Student: Which surface does this minibinder cover? The target is a DUF4240 domain-containing protein from Actinomycetes.

Target sequence: MTDFWKVIGSSSVQDESEINSALERISGQLSAMTPDALTRFVERLRESLYRIDRRDLAEVPVTLANGLELPQTSDHFLYARCACILAGERAYGDVLSSGVGFDRFVAPFAQEAEGLLYLASEHYERKTASRMNVEGYFPIESRSNVQGWVD

Starting binder: MTAAERYLARLERFLRRDFPEEIEELKNPDLSDRERLRRRRELRARGLSSSQYFALDIFVDEVEAEVVAEERR

Predicted starting complex, target first:
């Protein structure tokens, strides 16, 4: 288990409450880390998001509480990928290798996982009074990983 | 008209009635991602469900695309 995945841990990721609990736990661990360790965490986070930036995952519909299905927006796809990471290294690995299990992260509650994107950079800014420079790290916007979007 | 389109139309009418200023602020392209997250959580605390907010997000994205197309003319 790498240091990144030790910090992420695992969560069942079944509702907003579990996501928020996971984010709170991770933030607590990040708060004690040096600025250099925080940049390494963000680099690994962005790489992990980039690696599951794939068309087949982006095409999974969001199912609303009333059963209606709507397409993912590019932003929601990013949040669903964040939720996938919060579920832990094993769940992430299954999705990375085969896509299996991704659909459960494409729920409206996955929007709460957006906070994962900001935790380390917020602690970095607090400790250094400077914005973290992520230029040169993997891009995380939908379709950034060209190989994941080819037929 | 599809069920999705009817749902979005009904939700839009509700949001324009009860959250008109919040919709206009969410359309602001200058909002940072952190500020959008904060506003989303505030709306959820006022009783907007995650399903309703996700549907609003689709509505806001659609309007932004229309504004960009008009500016190119």
């Amino acid at each position: 288990m790498t240091d990144f995945w030790k910090v992420i841990g695992s969560s069942s990721v079944q509702d907003e409450s579990e996501i928020n609990s996971a984010l709170e736990r991770i933030s607590g661990q990040l708060s004690a880390m040096t600025p250099d360790a925080l940049t390494r965490f963000v680099e690994r986070l962005r790489e992990s998001l980039y690696r599951i930036d794939r068309r087949d995952l982006a095409e999974v519909p969001v199912t609303l509480a009333n059963g209606l299905e709507l397409p993912q927006t590019s932003d929601h796809f990013l949040y669903a990928r964040c939720a996938c990471i919060l579920a832990g290294e094993r769940a992430y690995g299954d999705v990375l290798s085969s896509g299996v299990g991704f659909d459960r992260f494409v729920a409206p509650f996955a929007q709460e996982a957006e906070g994962l994107l900001y935790l380390a950079s917020e602690h970095y800014e607090r400790k250094t009074a400077s914005r973290m420079n992520v230029e040169g790290y993997f891009p995380i916007e939908s379709r950034s990983n060209v190989q994941g979007w080819v037929d | 008209m599809t069920a999705a389109e009817r749902y979005l139309a009904r939700l839009e009418r509700f949001l324009r009635r009860d959250f008109p200023e919040e919709i206009e602020e969410l359309k602001n392209p200058d909002l940072s991602d952190r500020e959008r997250l904060r506003r989303r959580r505030e709306l959820r605390a006022r009783g907007l469900s995650s399903s309703q907010y996700f549907a609003l997000d689709i509505f806001v994205d659609e309007v932004e695309a229309e504004v960009v197309a008009e500016e190119r003319r």

Tutor: The site spans helices bearing acidic residues, including E16, E112, E114 and E122, and strands carrying V62, L64, L68 and L70. All structures and binding effects here are a prediction model's presumably sensible guesses, not measurements.

Student: What does R41→P do in the binder's third helix?

Tutor: It is predicted to impair binding. Proline tends to disrupt helices, but neither the start nor this variant has a reliable placement on the target, so contacts cannot explain the loss.

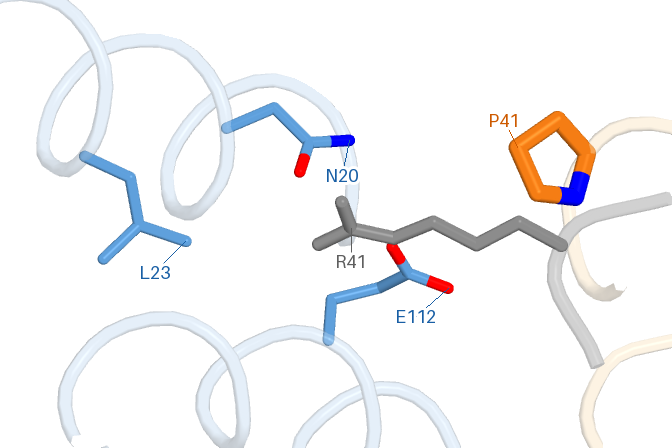
R41→P, with the old side chain in gray, the new one in orange, and target N20, L23 and E112 in blue. Dashes in these pictures mark polar contacts in a single prediction; some don't hold up in repeat predictions, and the text doesn't count them.

Student: And F54→R, in the fourth helix?

Tutor: The predicted effect is negative. The binder's position remains too uncertain to say why.

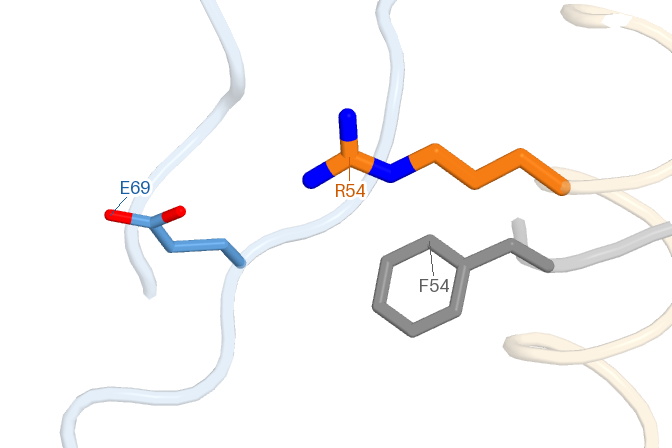
F54→R with target E69, the old binder overlaid on the new pose.

Student: What about R41→N?

Tutor: A predicted loss, again without a dependable interface to interpret.

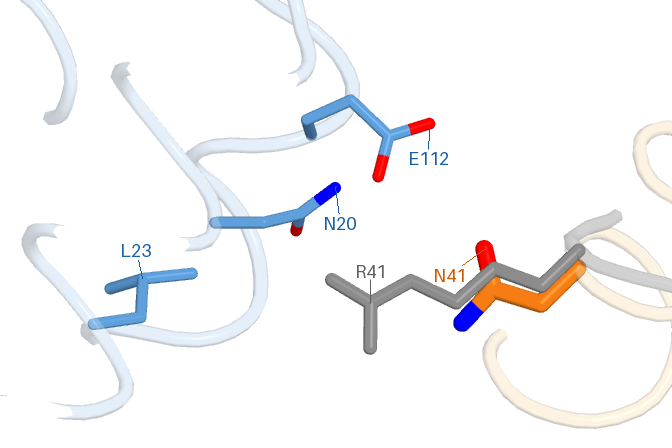
R41→N with target N20, L23 and E112.

Student: How does A55→G fare in the fourth helix?

Tutor: Predicted binding is about unchanged, and the pose is still unresolved. The start remains the current lead.

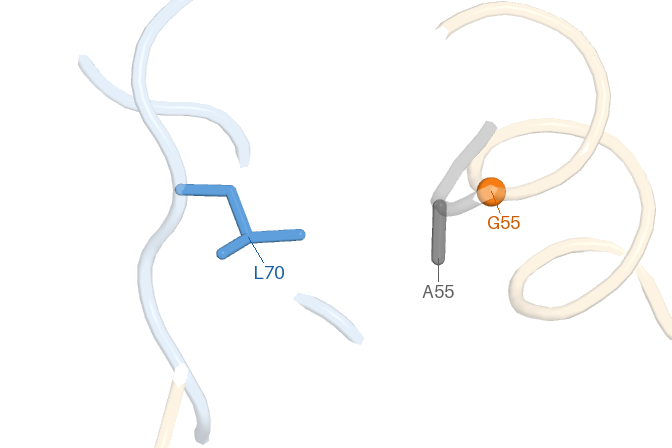
A55→G with target L70.

Student: And L37→Y, in the third helix?

Tutor: That brings a large predicted gain and becomes the current lead. The binder now has a credible pose, with its tyrosine against target E114, G115 and Y118. Glycine has no side chain, so G115 plausibly leaves room for a broad ring to lie against the helix.

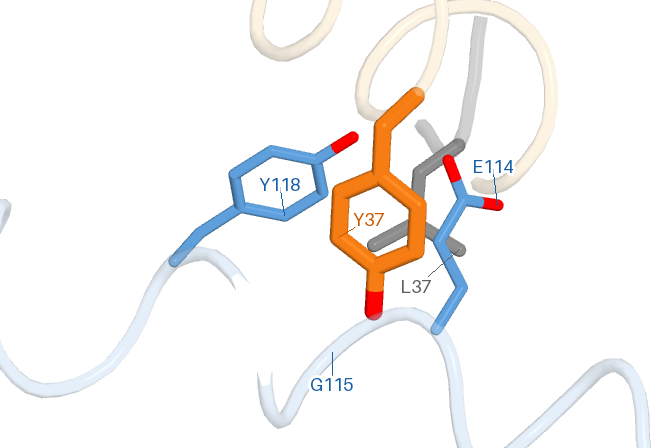
L37→Y with target E114, G115 and Y118.

Student: With Y37 in place, what does R41→N do?

Tutor: It is predicted to impair binding severely. Binder R41 forms a salt bridge, a pairing of opposite charges, with target E112. Asparagine keeps no consistent contact, perhaps because it is too short. New contacts elsewhere, including binder R34 with target E122, do not compensate.

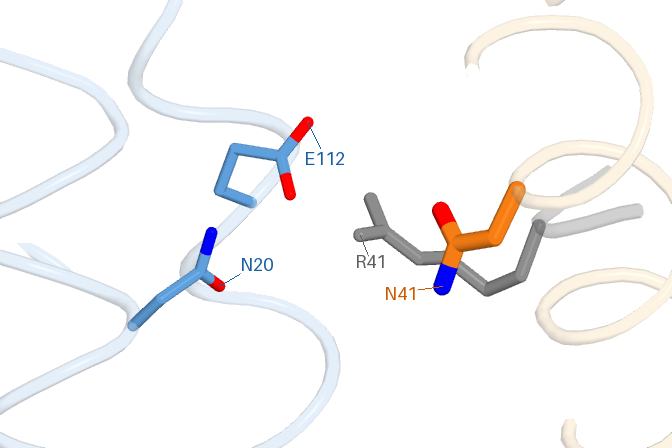
R41→N with target N20 and E112.

Student: And F54→R on this lead?

Tutor: The predicted effect is strongly negative. Binder F54 nestles among target V62, L64, L70, H76 and P108, whereas the arginine variant cannot be placed reliably. This largely nonpolar patch probably accommodates a charge poorly.

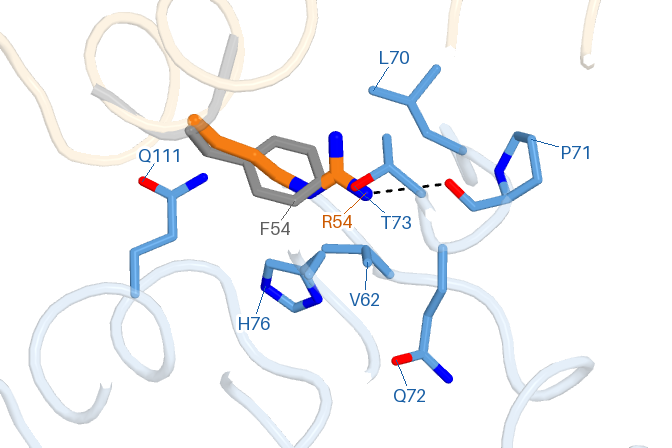
F54→R with target residues including V62, L70 and H76.

Student: What happens with R41→Q?

Tutor: Predicted binding holds about level, and the current lead keeps R41. Glutamine replaces the salt bridge to target E112 with a hydrogen bond. Since it is neutral like asparagine but longer, reaching E112 seems to matter more than carrying a charge.

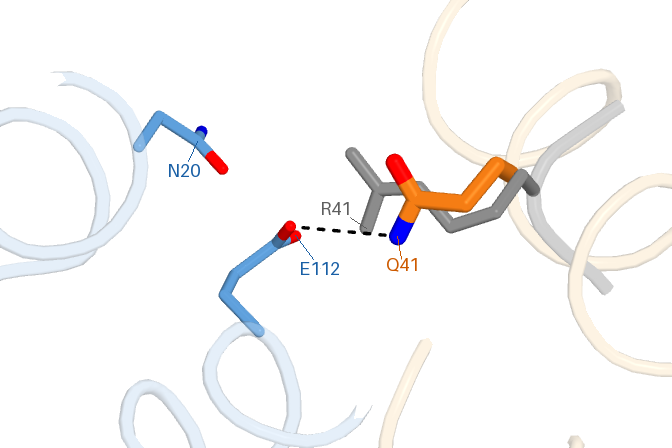
R41→Q with target N20 and E112.

Student: How about S50→L, in the fourth helix?

Tutor: This substitution is predicted to improve binding and is carried forward. Serine's hydrogen bond to target E16 gives way to leucine resting against E16, P108 and F109, which likely buries more nonpolar surface. Elsewhere, binder Y37 gains a hydrogen bond to the target's E112 backbone and binder R34 pairs with E122, while binder R44 loses its salt bridge to E112.

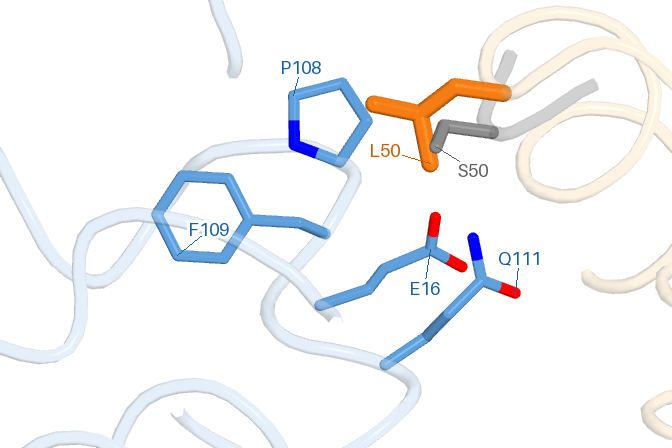
S50→L with target E16, P108, F109 and Q111.

Student: What does R34→Q do in the third helix?

Tutor: It gives a predicted loss. Binder R34 lies along target Y118 and E122 and forms salt bridges with E122 and E125. Glutamine keeps the Y118 contact and hydrogen-bonds to target S121, apparently a poor exchange for those acidic partners.

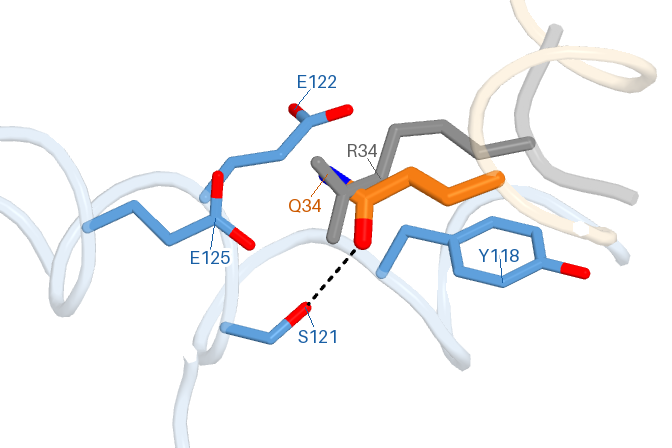
R34→Q with target Y118, S121, E122 and E125.

Student: And Y37→K?

Tutor: The predicted loss is large. In the current lead, the tyrosine covers target E112, E114, G115 and Y118 and hydrogen-bonds to the backbone of E112 and G115. Lysine makes a salt bridge to E114 instead, and the pose shifts. Matching charge seemingly cannot replace the ring's fit.

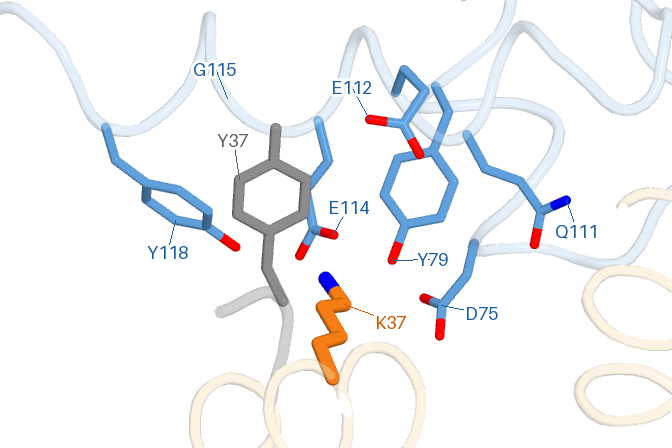
Y37→K with target residues including E112, E114, G115 and Y118.

Student: What about R44→N, also in the third helix?

Tutor: It is predicted to impair binding sharply. Arginine's salt bridge to target E16 disappears, and asparagine merely grazes E112. Binder Y53 and F54 also lose contacts, so the long, charged side chain may help seat the neighboring helix.

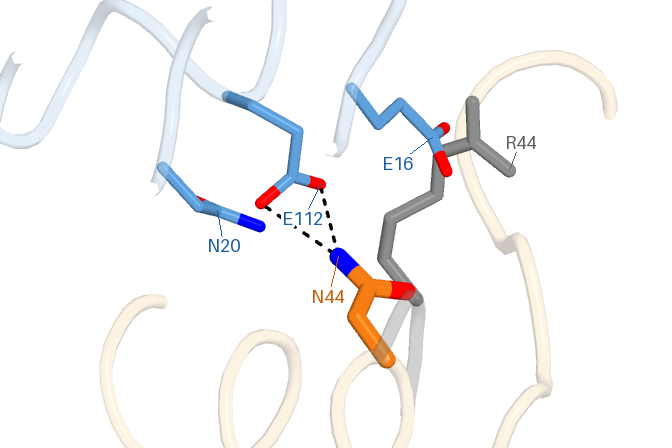
R44→N with target E16, N20 and E112, the old binder overlaid on the new pose.

Student: How does S51→D fare in the fourth helix?

Tutor: The predicted effect is positive, making this variant the current lead. Serine only brushes target A65, while aspartate fits against L64 and A65 and hydrogen-bonds to the A65 backbone. Its carboxylate presumably accepts that bond from the loop's amide NH. Binder I58 also gains contact with target T73.

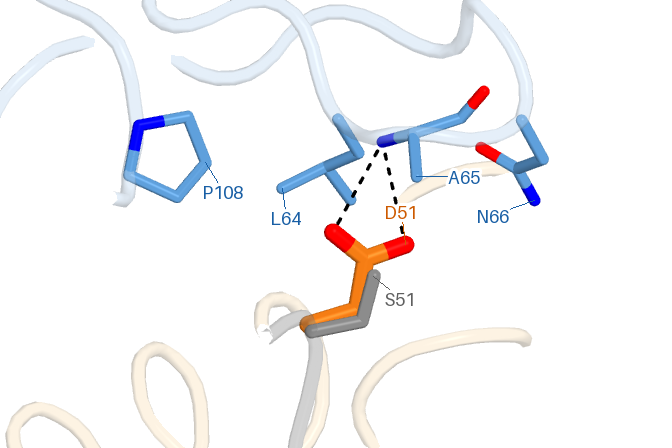
S51→D with target L64, A65, N66 and P108.

Student: What if L50→S restores the original serine there?

Tutor: That is predicted to impair binding. The hydrogen bond to target E16 returns, but leucine's packing against E16 and F109 goes. Both directions of this substitution thus suggest a preference for nonpolar bulk.

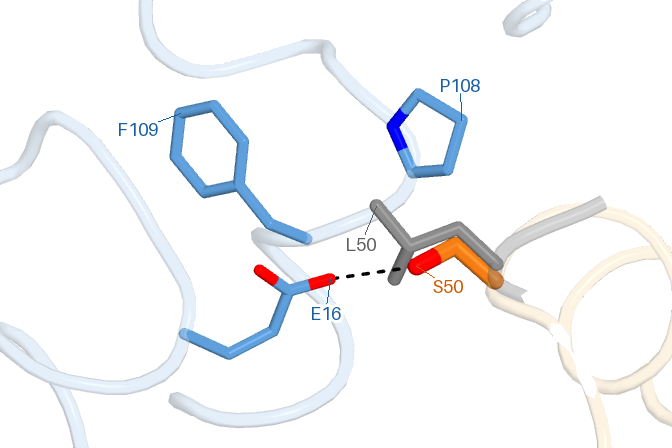
L50→S with target E16, P108 and F109.

Student: And R40→H, in the third helix?

Tutor: A large predicted loss follows. Binder R40 forms a salt bridge with target E114, whereas histidine, shorter and mostly neutral, finds no lasting partner. The binder's first helix also loses contacts with target N66, L68 and L70, so the damage may extend beyond the bridge.

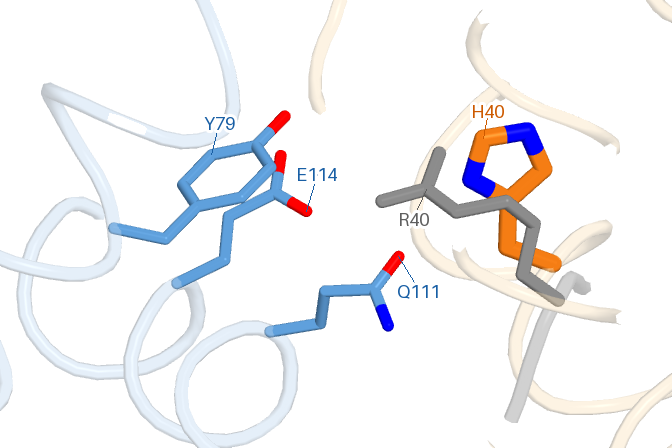
R40→H with target Y79, Q111 and E114.

Student: What does R34→N do?

Tutor: The predicted effect is roughly neutral, so R34 stays. Asparagine gives up the salt bridges to target E122 and E125 but still touches Y118 and hydrogen-bonds to E122. Glutamine misses E122, which suggests that engaging this residue matters more than charge.

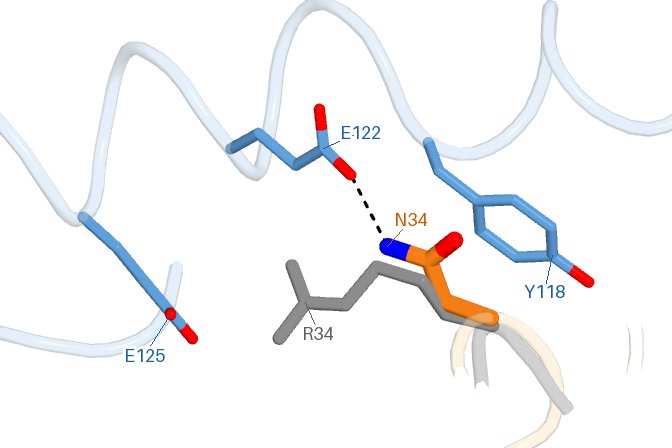
R34→N with target Y118, E122 and E125.

Student: And F54→A?

Tutor: It is predicted to impair binding. The ring contacts target V62, L64, H76 and P108, of which alanine retains just P108, probably leaving the patch underfilled. Contacts from the binder's first helix fall away too.

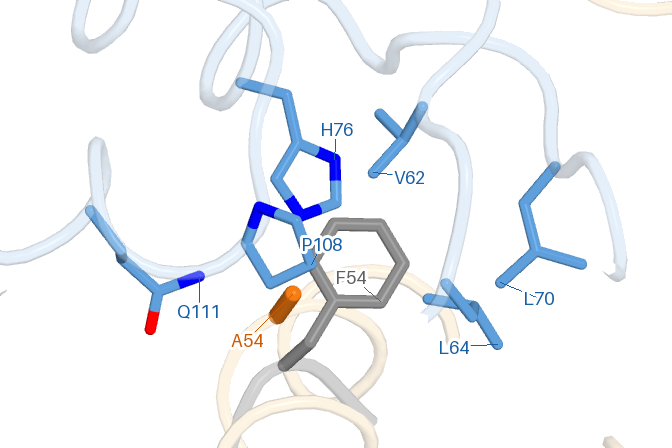
F54→A with target residues including V62, L64, H76 and P108.

Student: Which design comes out best overall?

Tutor: The one carrying L37→Y, S50→L and S51→D, with a large predicted gain over the start and a confidently modelled interface.

Its sequence: MTAAERYLARLERFLRRDFPEEIEELKNPDLSDRERYRRRRELRARGLSLDQYFALDIFVDEVEAEVVAEERR

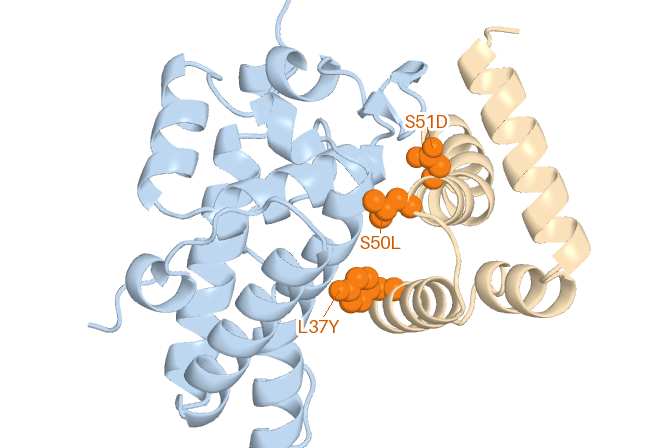
The final complex, with the target in pale blue, the binder in pale orange, and side chains that differ from the start as orange spheres.

Student: So what does this target want from a binder?

Tutor: On the binder's third helix, the predictions favor tyrosine at 37, lying over target G115, and arginines at 40 and 44, reaching target E114 and E16. Position 41 appears to need a long polar side chain that reaches target E112, either arginine or glutamine. At 34, arginine or asparagine can engage target E122.

On the fourth helix, they favor leucine at 50 against target F109, aspartate at 51 bonding to the target's A65 backbone, and phenylalanine at 54 filling the patch around target V62 and L64. Binder Y53 and the first helix also contribute contacts, though no variant tests them directly.

They disfavor replacing the ring at 37 or 54 with a positive side chain, shrinking 50 or 54, and shortening the arginines so that they lose their acidic partners.